# Substitutions in an antibody against phenol hydroxylase P0 protein

A proline, flanked by a glutamate and an aspartate, marks one loop of the bacterial phenol hydroxylase P0 protein. Together with nearby strands and acidic helices, this loop forms the site approached by our binder, an antibody Fv.

Target sequence: MNMQTTAPARFVKYVRVRSEPDARFVEFDFAINDPSLFVELIMPKDCFDVFCRRNEVVYMTEEQAEKNDEEAAKWRYGTEAELR

Starting design: VH: EVQLVESGPALVKPTQTLTLTCSFSGFSLSTGDVKVSWIRQPPGKALEWLALISLKDDSNYITYSSSLKTRLTISKDTSKSQVVLTMTNMDPVDTATYYCARLIVNRYYNIRYFDLWGRGTLVTVSS VL: QPVLTQPPSASGTPGQRVTISCSGSSSNIARRARSWYQQVPGTAPKLLIYGNNKRPSGVPDRFSGSKSATSASLAISGLQSEDEADYYCAASDASRPARTVFGGGTKLTVL

Computed backbone of the complex, before any changes:
């Protein structure tokens, strides 16, 4: 058994920014371990930078973010057929 | 030192399949999620985005233009430093200069842009 | 489906300031950060502006970008004859962020 493997007990904290680059308030998704189980947060830019540093966040990949967006669209607009 | 070069046939007949190769060099694949897109431009007309592929080794992330997805296939061979686009059932309206371009994504600022473009390759579809 | 709209043409005389607009058809594209590309006839596009207003190294500071909530502008001050080119804005669709949308392009003529 490799004792150096990353144990699941370490919390990975994910962030995905939704706001524009110059926004005074950063709007973002925040999740722990599972990027699909996120909450939406908003805070001033300086607070966001501190939050990210203190939590040692990992940014969601574009693949993770797109998967979340596809799932949200299904629930908003009904069946998958409406999305193509 | 960092470059993209498109290659493929200059002439294709209607109904044939087009195969284009984007050869890339000077890219660091170990430090991020490098992505490449194909973009075309019919003579005298606007740019049209076609497809995107991630060059990251453990990623099979691919996205296509919704209007063309049934005709497009994008693939990569990172050992050859190549991205390949195929487009089936070519038609004279597909006559265009085809570009490959490197996509830069900054997830902190939530921005995306093409910082490097190949010089393009003209593909004419004619009988 | 999402569209970025640019005027088909623009013109100015040397030394003038010209602006080129880029507006989005829906909130999913209209609120997304713009990038701008210059295409001199017969050449590949070249990045001018990213992130609405950021200039890459090597692009003169007479090129600038700005954005309101739904519309963006490229400004060219001190217009020069070599600025005669096609200009494209681009953004991603928030519902499909991997997919890039280009504007229809603006042909800039320097009189």
């Amino acid at each position: 058994m490799n004792m150096q493997t990353t144990a699941p007990a370490r919390f990975v904290k994910y962030v995905r920014v939704r706001s524009e680059p110059d926004a005074r308030f950063v709007e973002f998704d925040f999740a722990i371990n599972d990027p699909s189980l996120f909450v939406e947060l908003i805070m001033p830019k300086d607070c966001f930078d501190v939050f990210c540093r203190r939590n040692e966040v990992v940014y969601m990949t574009e693949e993770q973010a797109e998967k979340n967006d596809e799932e949200a669209a299904k629930w908003r607009y009904g069946t998958e057929a409406e999305l193509r | 030192e960092v470059q993209l070069v498109e290659s493929g046939p200059a002439l294709v007949k209607p109904t044939q399949t087009l195969t284009l190769t984007c050869s890339f060099s000077g890219f660091s694949l170990s430090t991020g999620d490098v992505k490449v897109s194909w973009i075309r431009q019919p003579p005298g007309k606007a740019l049209e985005w076609l497809a995107l592929i991630s060059l990251k080794d453990d990623s099979n992330y691919i996205t296509y233009s919704s209007s063309l997805k049934t005709r497009l296939t994008i693939s990569k061979d990172t050992s050859k430093s190549q991205v390949v686009l195929t487009m089936t059932n070519m038609d004279p309206v597909d006559t265009a200069t085809y570009y490959c371009a490197r996509l830069i994504v900054n997830r902190y600022y939530n921005i995306r842009y093409f910082d490097l473009w190949g010089r393009g390759t003209l593909v004419t579809v004619s009988s | 489906q999402p569209v970025l709209t640019q005027p088909p043409s623009a013109s100015g005389t040397p030394g003038q300031r010209v602006t080129i607009s880029c507006s989005g058809s829906s909130s999913n594209i209209a609120r997304r950060a713009r990038s701008w590309y210059q295409q001199v006839p017969g050449t590949a596009p070249k990045l001018l502006i990213y992130g609405n207003n950021k200039r890459p190294s090597g692009v003169p500071d007479r090129f600038s970008g700005s954005k309101s909530a739904t519309s963006a502008s490229l400004a060219i001050s001190g217009l020069q004859s070599e600025d005669e080119a096609d200009y494209y804005c681009a953004a991603s669709d928030a519902s499909r962020p991997a997919r890039t949308v280009f504007g229809g392009g603006t042909k800039l003529t320097v009189l």

All structures and binding effects here are model predictions, so experiments might show something different. H: and L: mark the antibody's heavy and light chains, each numbered sequentially, and unprefixed residues belong to the target. Each step modifies the incumbent, the best design so far.

## Step 1: L:A98→S

Once L:A98→S is in the sequence, predicted affinity is higher, and this variant becomes the incumbent. The CDR-L3 alanine only grazes E66, and serine makes no lasting contact. Elsewhere, H:R107 gains a salt bridge to E62 while H:V105 stops resting against it. The benefit may therefore be indirect.

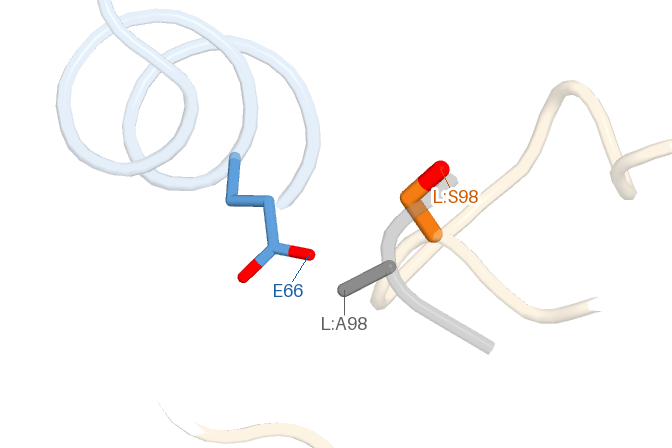
L:A98→S near E66, with the old side chain gray, the new one orange and target residues blue. Only one of the repeated predictions is pictured each time, with dashes for its possible hydrogen bonds; the text goes by what most predictions agree on, which may be fewer bonds.

## Step 2: L:R96→F

Carrying L:R96→F, the binder is predicted to interact more weakly than the incumbent. This CDR-L3 arginine brushes D69, A73 and L83, whereas phenylalanine finds no steady partner. A positive charge may help near an acidic helix even without a salt bridge, and the arginine stays.

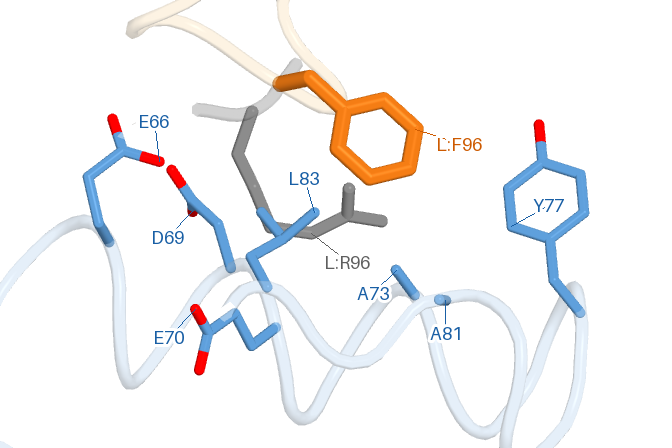
L:R96→F with E66, D69, E70, A73 and L83.

## Step 3: H:Y109→P, L:R31→W, L:N52→Q, L:R96→T

Introducing H:Y109→P, L:R31→W, L:N52→Q and L:R96→T sharply lowers predicted affinity. In the incumbent, H:Y109 of CDR-H3 lies against P21, L:N52 of CDR-L2 hydrogen-bonds to E20, and both arginines make glancing contacts. The rejected variant cannot be placed reliably. Proline could distort CDR-H3, but no single substitution can be blamed.

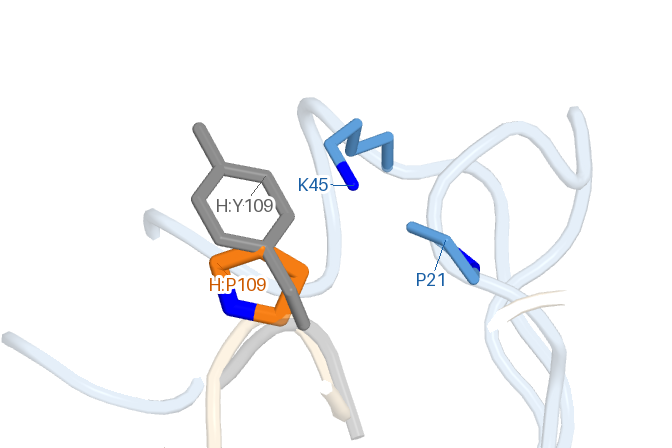
H:Y109→P, overlaid on the earlier pose, with P21 and K45.

## Step 4: H:Y108→Q, H:Y109→T, L:S26→W, L:S98→K

With H:Y108→Q, H:Y109→T, L:S26→W and L:S98→K, binding is likely far looser. H:Y108 in CDR-H3 lies against F48, D49 and Y59 and hydrogen-bonds to D49; glutamine keeps only Y59. Threonine scarcely reaches P21, tryptophan loses the serine's contact with R84, and lysine merely skims E62 and E66.

The pose shifts, breaking the H:R107 salt bridge and the hydrogen bonds from H:N110 to R18 and L:N52 to E20. Lost aromatic surface plausibly contributes, and the incumbent stands.

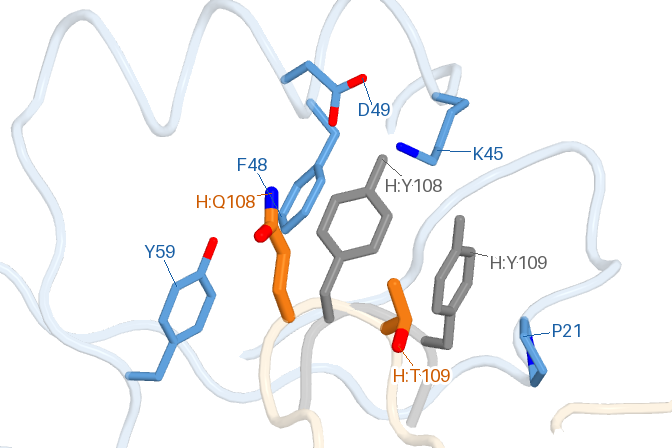
H:Y108→Q and H:Y109→T with P21, F48, D49 and Y59.

## Step 5: H:I104→L

The prediction for H:I104→L places it about level with the incumbent. Neither isomer makes steady target contact from this CDR-H3 position, which probably explains the tolerance. Isoleucine is retained.

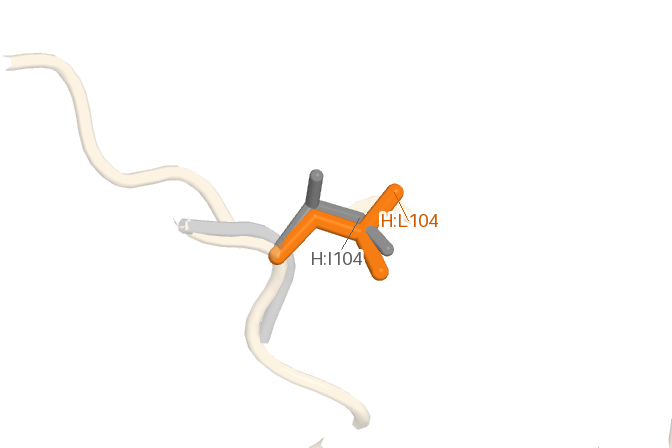
H:I104→L, with no target residue close enough to draw.

## Step 6: L:G51→R

Relative to the incumbent, L:G51→R makes a much poorer predicted binder, and it is dropped. This CDR-L2 glycine sits just within reach of P21 and D22, and the variant has no dependable pose. Although arginine complements the loop's charge, there may be no room for it, or the backbone may need glycine's flexibility.

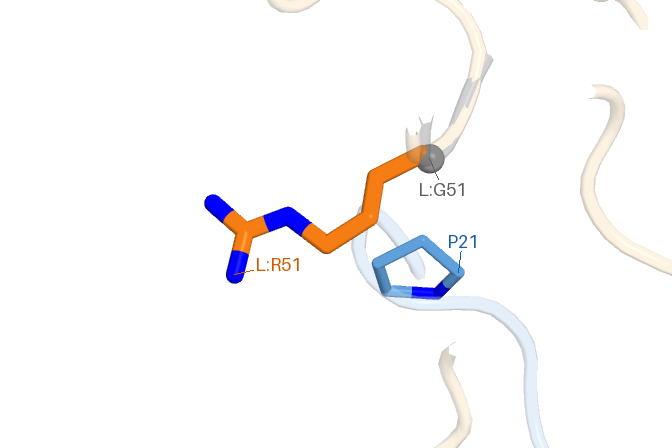
L:G51→R, overlaid on the earlier pose, beside P21.

## Step 7: H:G32→S, H:R112→Y, L:A30→G, L:S95→D

Once H:G32→S, H:R112→Y, L:A30→G and L:S95→D are in place, predicted affinity rises, and all four are carried forward. In CDR-H3, H:Y112 replaces a salt bridge to E62 with a hydrogen bond and close packing against the same residue. In CDR-L3, L:D95 leaves L83 for D69, despite their like charges. The CDR-H1 and CDR-L1 substitutions make no steady contact.

H:N110 also gains a hydrogen bond to the V17 backbone, the L:A94 backbone bonds to R16, and L:R96 settles against E66. A closer overall fit is plausible, but the credit belongs to the set.

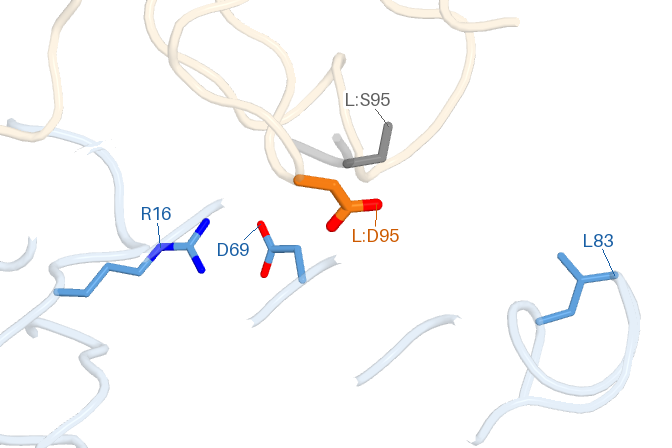
L:S95→D with R16, D69 and L83.

## Step 8: H:V34→L, L:A94→S, L:P97→R, L:S98→A

Carrying H:V34→L, L:A94→S, L:P97→R and L:S98→A, the binder forms a much weaker modelled interaction. H:L34, like the valine, has no steady contact. In CDR-L3, L:R97 leans on E66, but position 94 loses its backbone bond to R16 and position 98 loses the contact it now makes with E62. H:Y112 also stops lying against E62. Removing proline may loosen the loop, and the set is discarded.

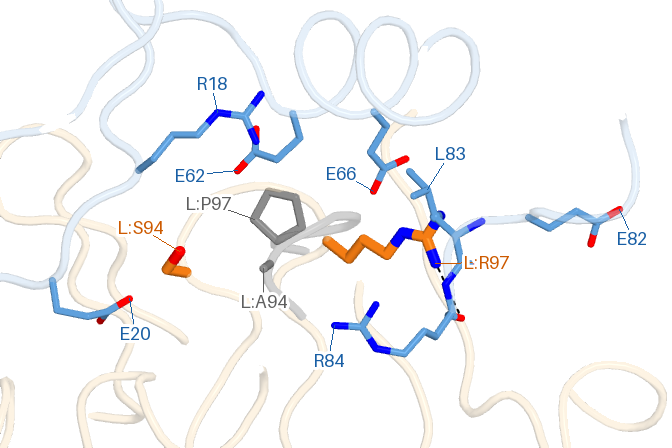
L:P97→R and L:A94→S with R18, E62, E66 and L83.

## Step 9: H:Y61→L, L:N53→R, L:D95→K, L:S98→P

Introducing H:Y61→L, L:N53→R, L:D95→K and L:S98→P greatly reduces predicted affinity. H:Y61 of CDR-H2 lies along E62, E63 and E66, hydrogen-bonding to E66. In the variant's different pose, leucine meets E66 and D69 without that bond, and proline just skims D69. L:R53 forms a salt bridge with D22 and L:K95 with E40, yet these apparently cannot repay the lost fit. The incumbent remains.

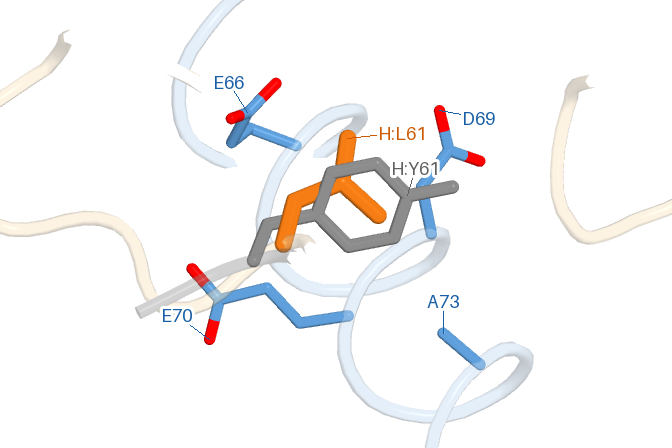
H:Y61→L, with the old binder overlaid on the new pose, near E66, D69, E70 and A73.

## Step 10: H:V105→Y, H:R107→S, H:I111→F, L:N53→K

With H:V105→Y, H:R107→S, H:I111→F and L:N53→K, much looser binding is expected. In the incumbent's CDR-H3, H:R107 rests on Y59, hydrogen-bonds to the M60 backbone and pairs with E62, while H:I111 meets P21. H:V105 and L:N53 only graze E62 and D22, respectively. The variant yields no trustworthy pose and is set aside. Serine lacks arginine's reach and charge, though crowding by the new rings could also contribute.

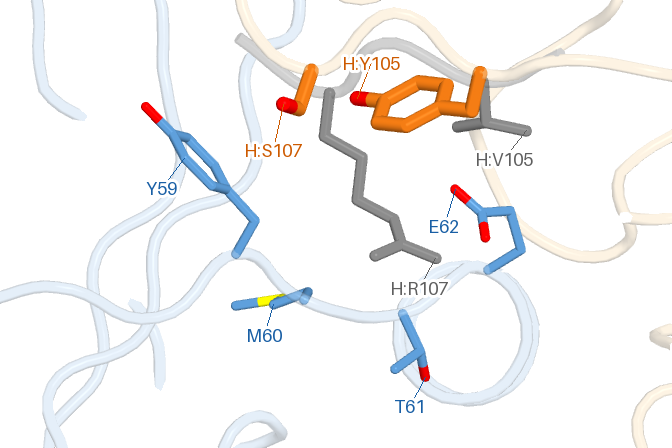
H:R107→S and H:V105→Y, overlaid on the earlier pose, with Y59, M60, T61 and E62.

## Step 11: L:D95→F

Modelling puts L:D95→F roughly level with the incumbent, so aspartate stays. Phenylalanine keeps the contact with D69 and removes the like-charge pairing, without a clear gain. This CDR-L3 position seems fairly indifferent to charge, which suggests that the aspartate's charge does not explain step 7.

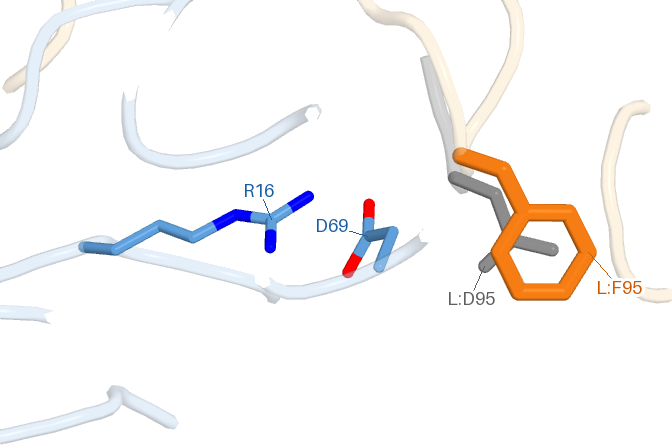
L:D95→F with R16 and D69.

## Step 12: H:Y109→V, L:R31→K, L:D95→G, L:S98→V

Relative to the incumbent, H:Y109→V, L:R31→K, L:D95→G and L:S98→V give a far poorer predicted binder, which is not kept. The original residues meet P21, the fringes of E20 and E27, D69, and E62, respectively. With no reliable new pose, the cause is uncertain, although the tyrosine ring beside P21 is again missing.

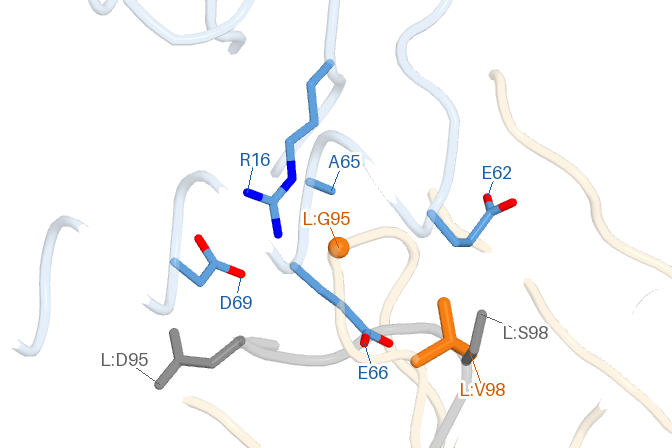
L:D95→G and L:S98→V, overlaid on the earlier pose, with R16, E62, E66 and D69.

## Step 13: H:I111→W, L:R31→M, L:N53→D, L:S98→N

Once H:I111→W, L:R31→M, L:N53→D and L:S98→N are present, predicted affinity is far lower. The binder cannot be positioned with confidence, so we can only infer why. Tryptophan may crowd P21 where isoleucine fits, and asparagine may disturb the contact with E62. The other substitutions remove positive charge near E20 and add negative charge near D22. None is retained.

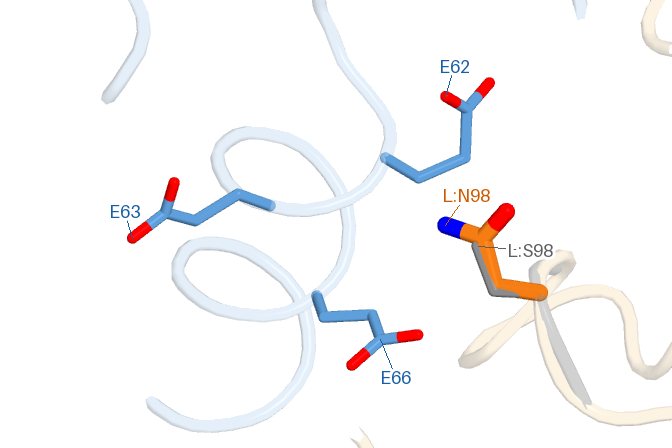
L:S98→N, overlaid on the earlier pose, with E62, E63 and E66.

## Step 14: H:Y109→R

Carrying H:Y109→R, the binder is predicted to interact far more weakly, and tyrosine stays. This substitution alone is enough to leave the pose unresolved. Aromatic rings stack well against proline, and a flexible, charged arginine probably cannot support P21 in the same way. The result makes this position a suspect in steps 3, 4 and 12.

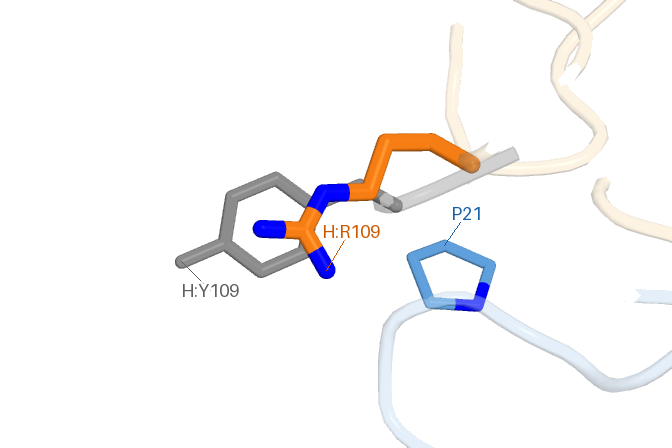
H:Y109→R beside P21.

## Step 15: H:Y61→L, H:R107→Y, H:Y108→K, L:D95→V

Introducing H:Y61→L, H:R107→Y, H:Y108→K and L:D95→V lowers predicted affinity steeply, and the set is rejected. H:K108 keeps F48 and Y59 and forms a salt bridge with D49. H:Y107 retains Y59 and hydrogen-bonds to E62, but gives up the salt bridge and the bond to M60. Leucine loses E66, valine hardly reaches D69, and L:R96 loses a salt bridge to E70. These losses seem to outweigh the new charge pair.

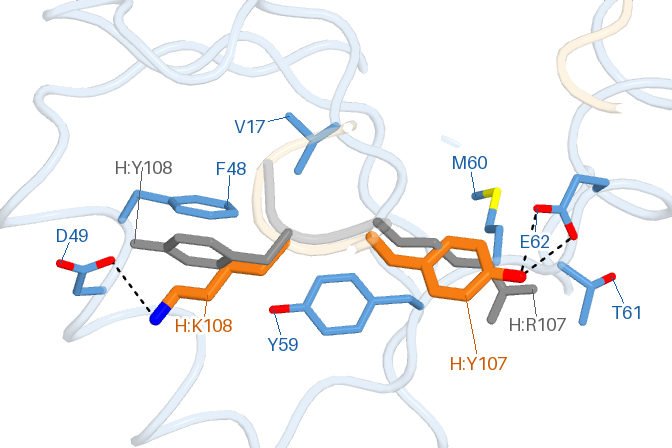
H:R107→Y and H:Y108→K with F48, D49, Y59, M60 and E62.

## Step 16: H:Y61→I

With H:Y61→I, binding is likely much looser, so the incumbent holds. Isoleucine still meets E62 and E63 but loses E66 and its hydrogen bond. H:R107 also loses its hold on Y59 and its salt bridge to E62. Leucine likewise lacks the E66 bond in steps 9 and 15, suggesting that tyrosine's length and hydroxyl help seat CDR-H2 on the helix.

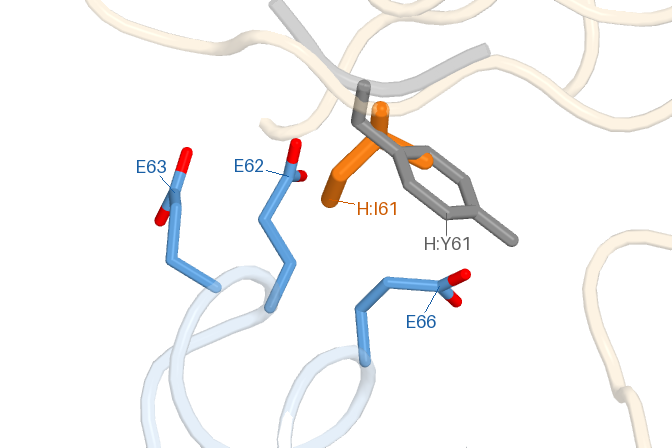
H:Y61→I, with the old binder overlaid on the new pose, near E62, E63 and E66.

## Step 17: H:Y112→H

The computed result for H:Y112→H falls far below the incumbent, and tyrosine is kept. Histidine only brushes E62, without tyrosine's hydrogen bond, probably because it is shorter. L:A94 also loses R16 and L:D95 loses D69, so this CDR-H3 residue may help position CDR-L3.

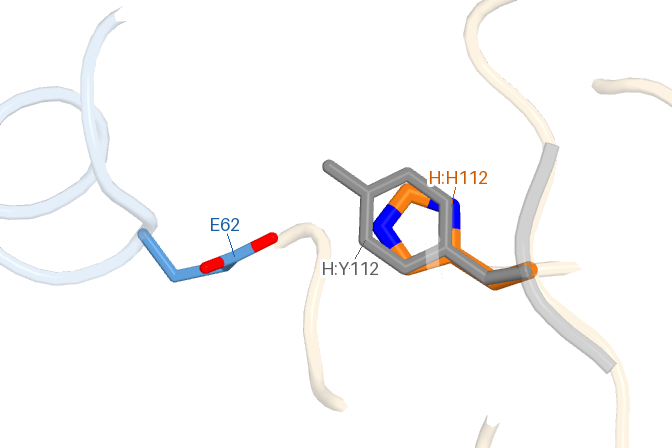
H:Y112→H beside E62.

## Step 18: H:Y108→N, H:Y109→F, H:Y112→L, L:D95→W

Relative to the incumbent, H:Y108→N, H:Y109→F, H:Y112→L and L:D95→W make a much poorer predicted binder, and they are discarded. No convincing pose emerges. Asparagine offers less surface to F48 and Y59, leucine cannot hydrogen-bond to E62, and tryptophan adds bulk near D69. Phenylalanine preserves the ring beside P21, but we cannot tell whether it would suffice alone.

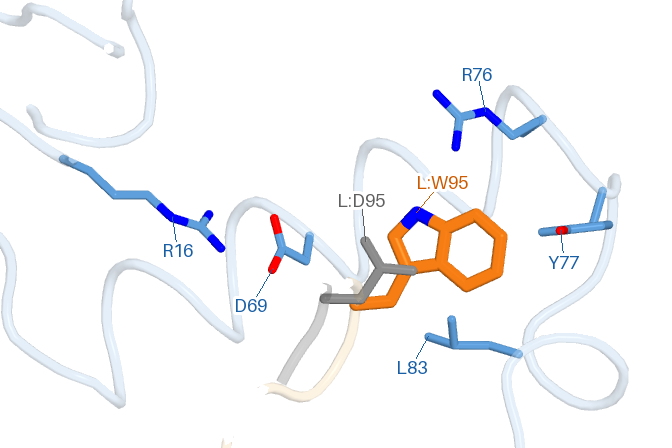
L:D95→W with R16, D69, R76, Y77 and L83.

## The final design

The best design is the incumbent from step 7, carrying L:A98→S, H:G32→S, H:R112→Y, L:A30→G and L:S95→D. It is predicted to bind far better than the starting design, with a confidently modelled interface.

Final design: VH: EVQLVESGPALVKPTQTLTLTCSFSGFSLSTSDVKVSWIRQPPGKALEWLALISLKDDSNYITYSSSLKTRLTISKDTSKSQVVLTMTNMDPVDTATYYCARLIVNRYYNIYYFDLWGRGTLVTVSS VL: QPVLTQPPSASGTPGQRVTISCSGSSSNIGRRARSWYQQVPGTAPKLLIYGNNKRPSGVPDRFSGSKSATSASLAISGLQSEDEADYYCAASDADRPSRTVFGGGTKLTVL

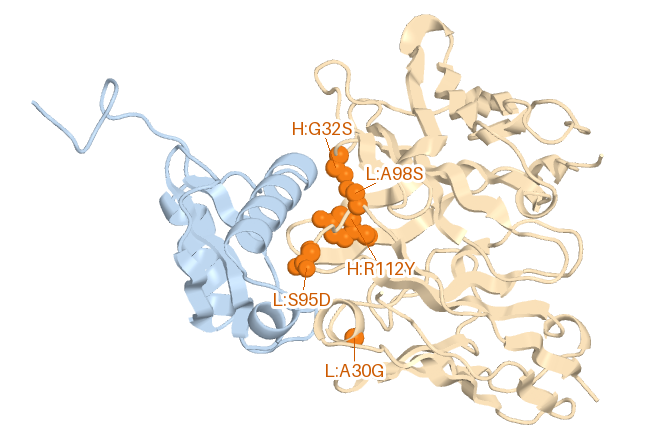
The final complex, with the target pale blue, the binder pale orange and side chains that differ from the start as orange spheres.

## What this target wants

The predictions favor tyrosine at H:109 against P21, at H:61 reaching E66, and at H:112 reaching E62, each supported by a single substitution. On less direct evidence, they favor H:Y108 across F48, D49 and Y59, and H:R107 linking Y59, M60 and E62. H:N110 bonds to the backbone from V17 to S19, while H:K35 and L:K67 pair with E62 and E20, though these binder positions are never varied.

In the light chain, the predictions prefer glycine to arginine at L:51, arginine to phenylalanine at L:96, and serine to alanine at L:98. L:95 accepts aspartate or phenylalanine. They argue against shortening the interface tyrosines or adding positive charge simply because the site is acidic, since charge appears to help only where the side chain also fits.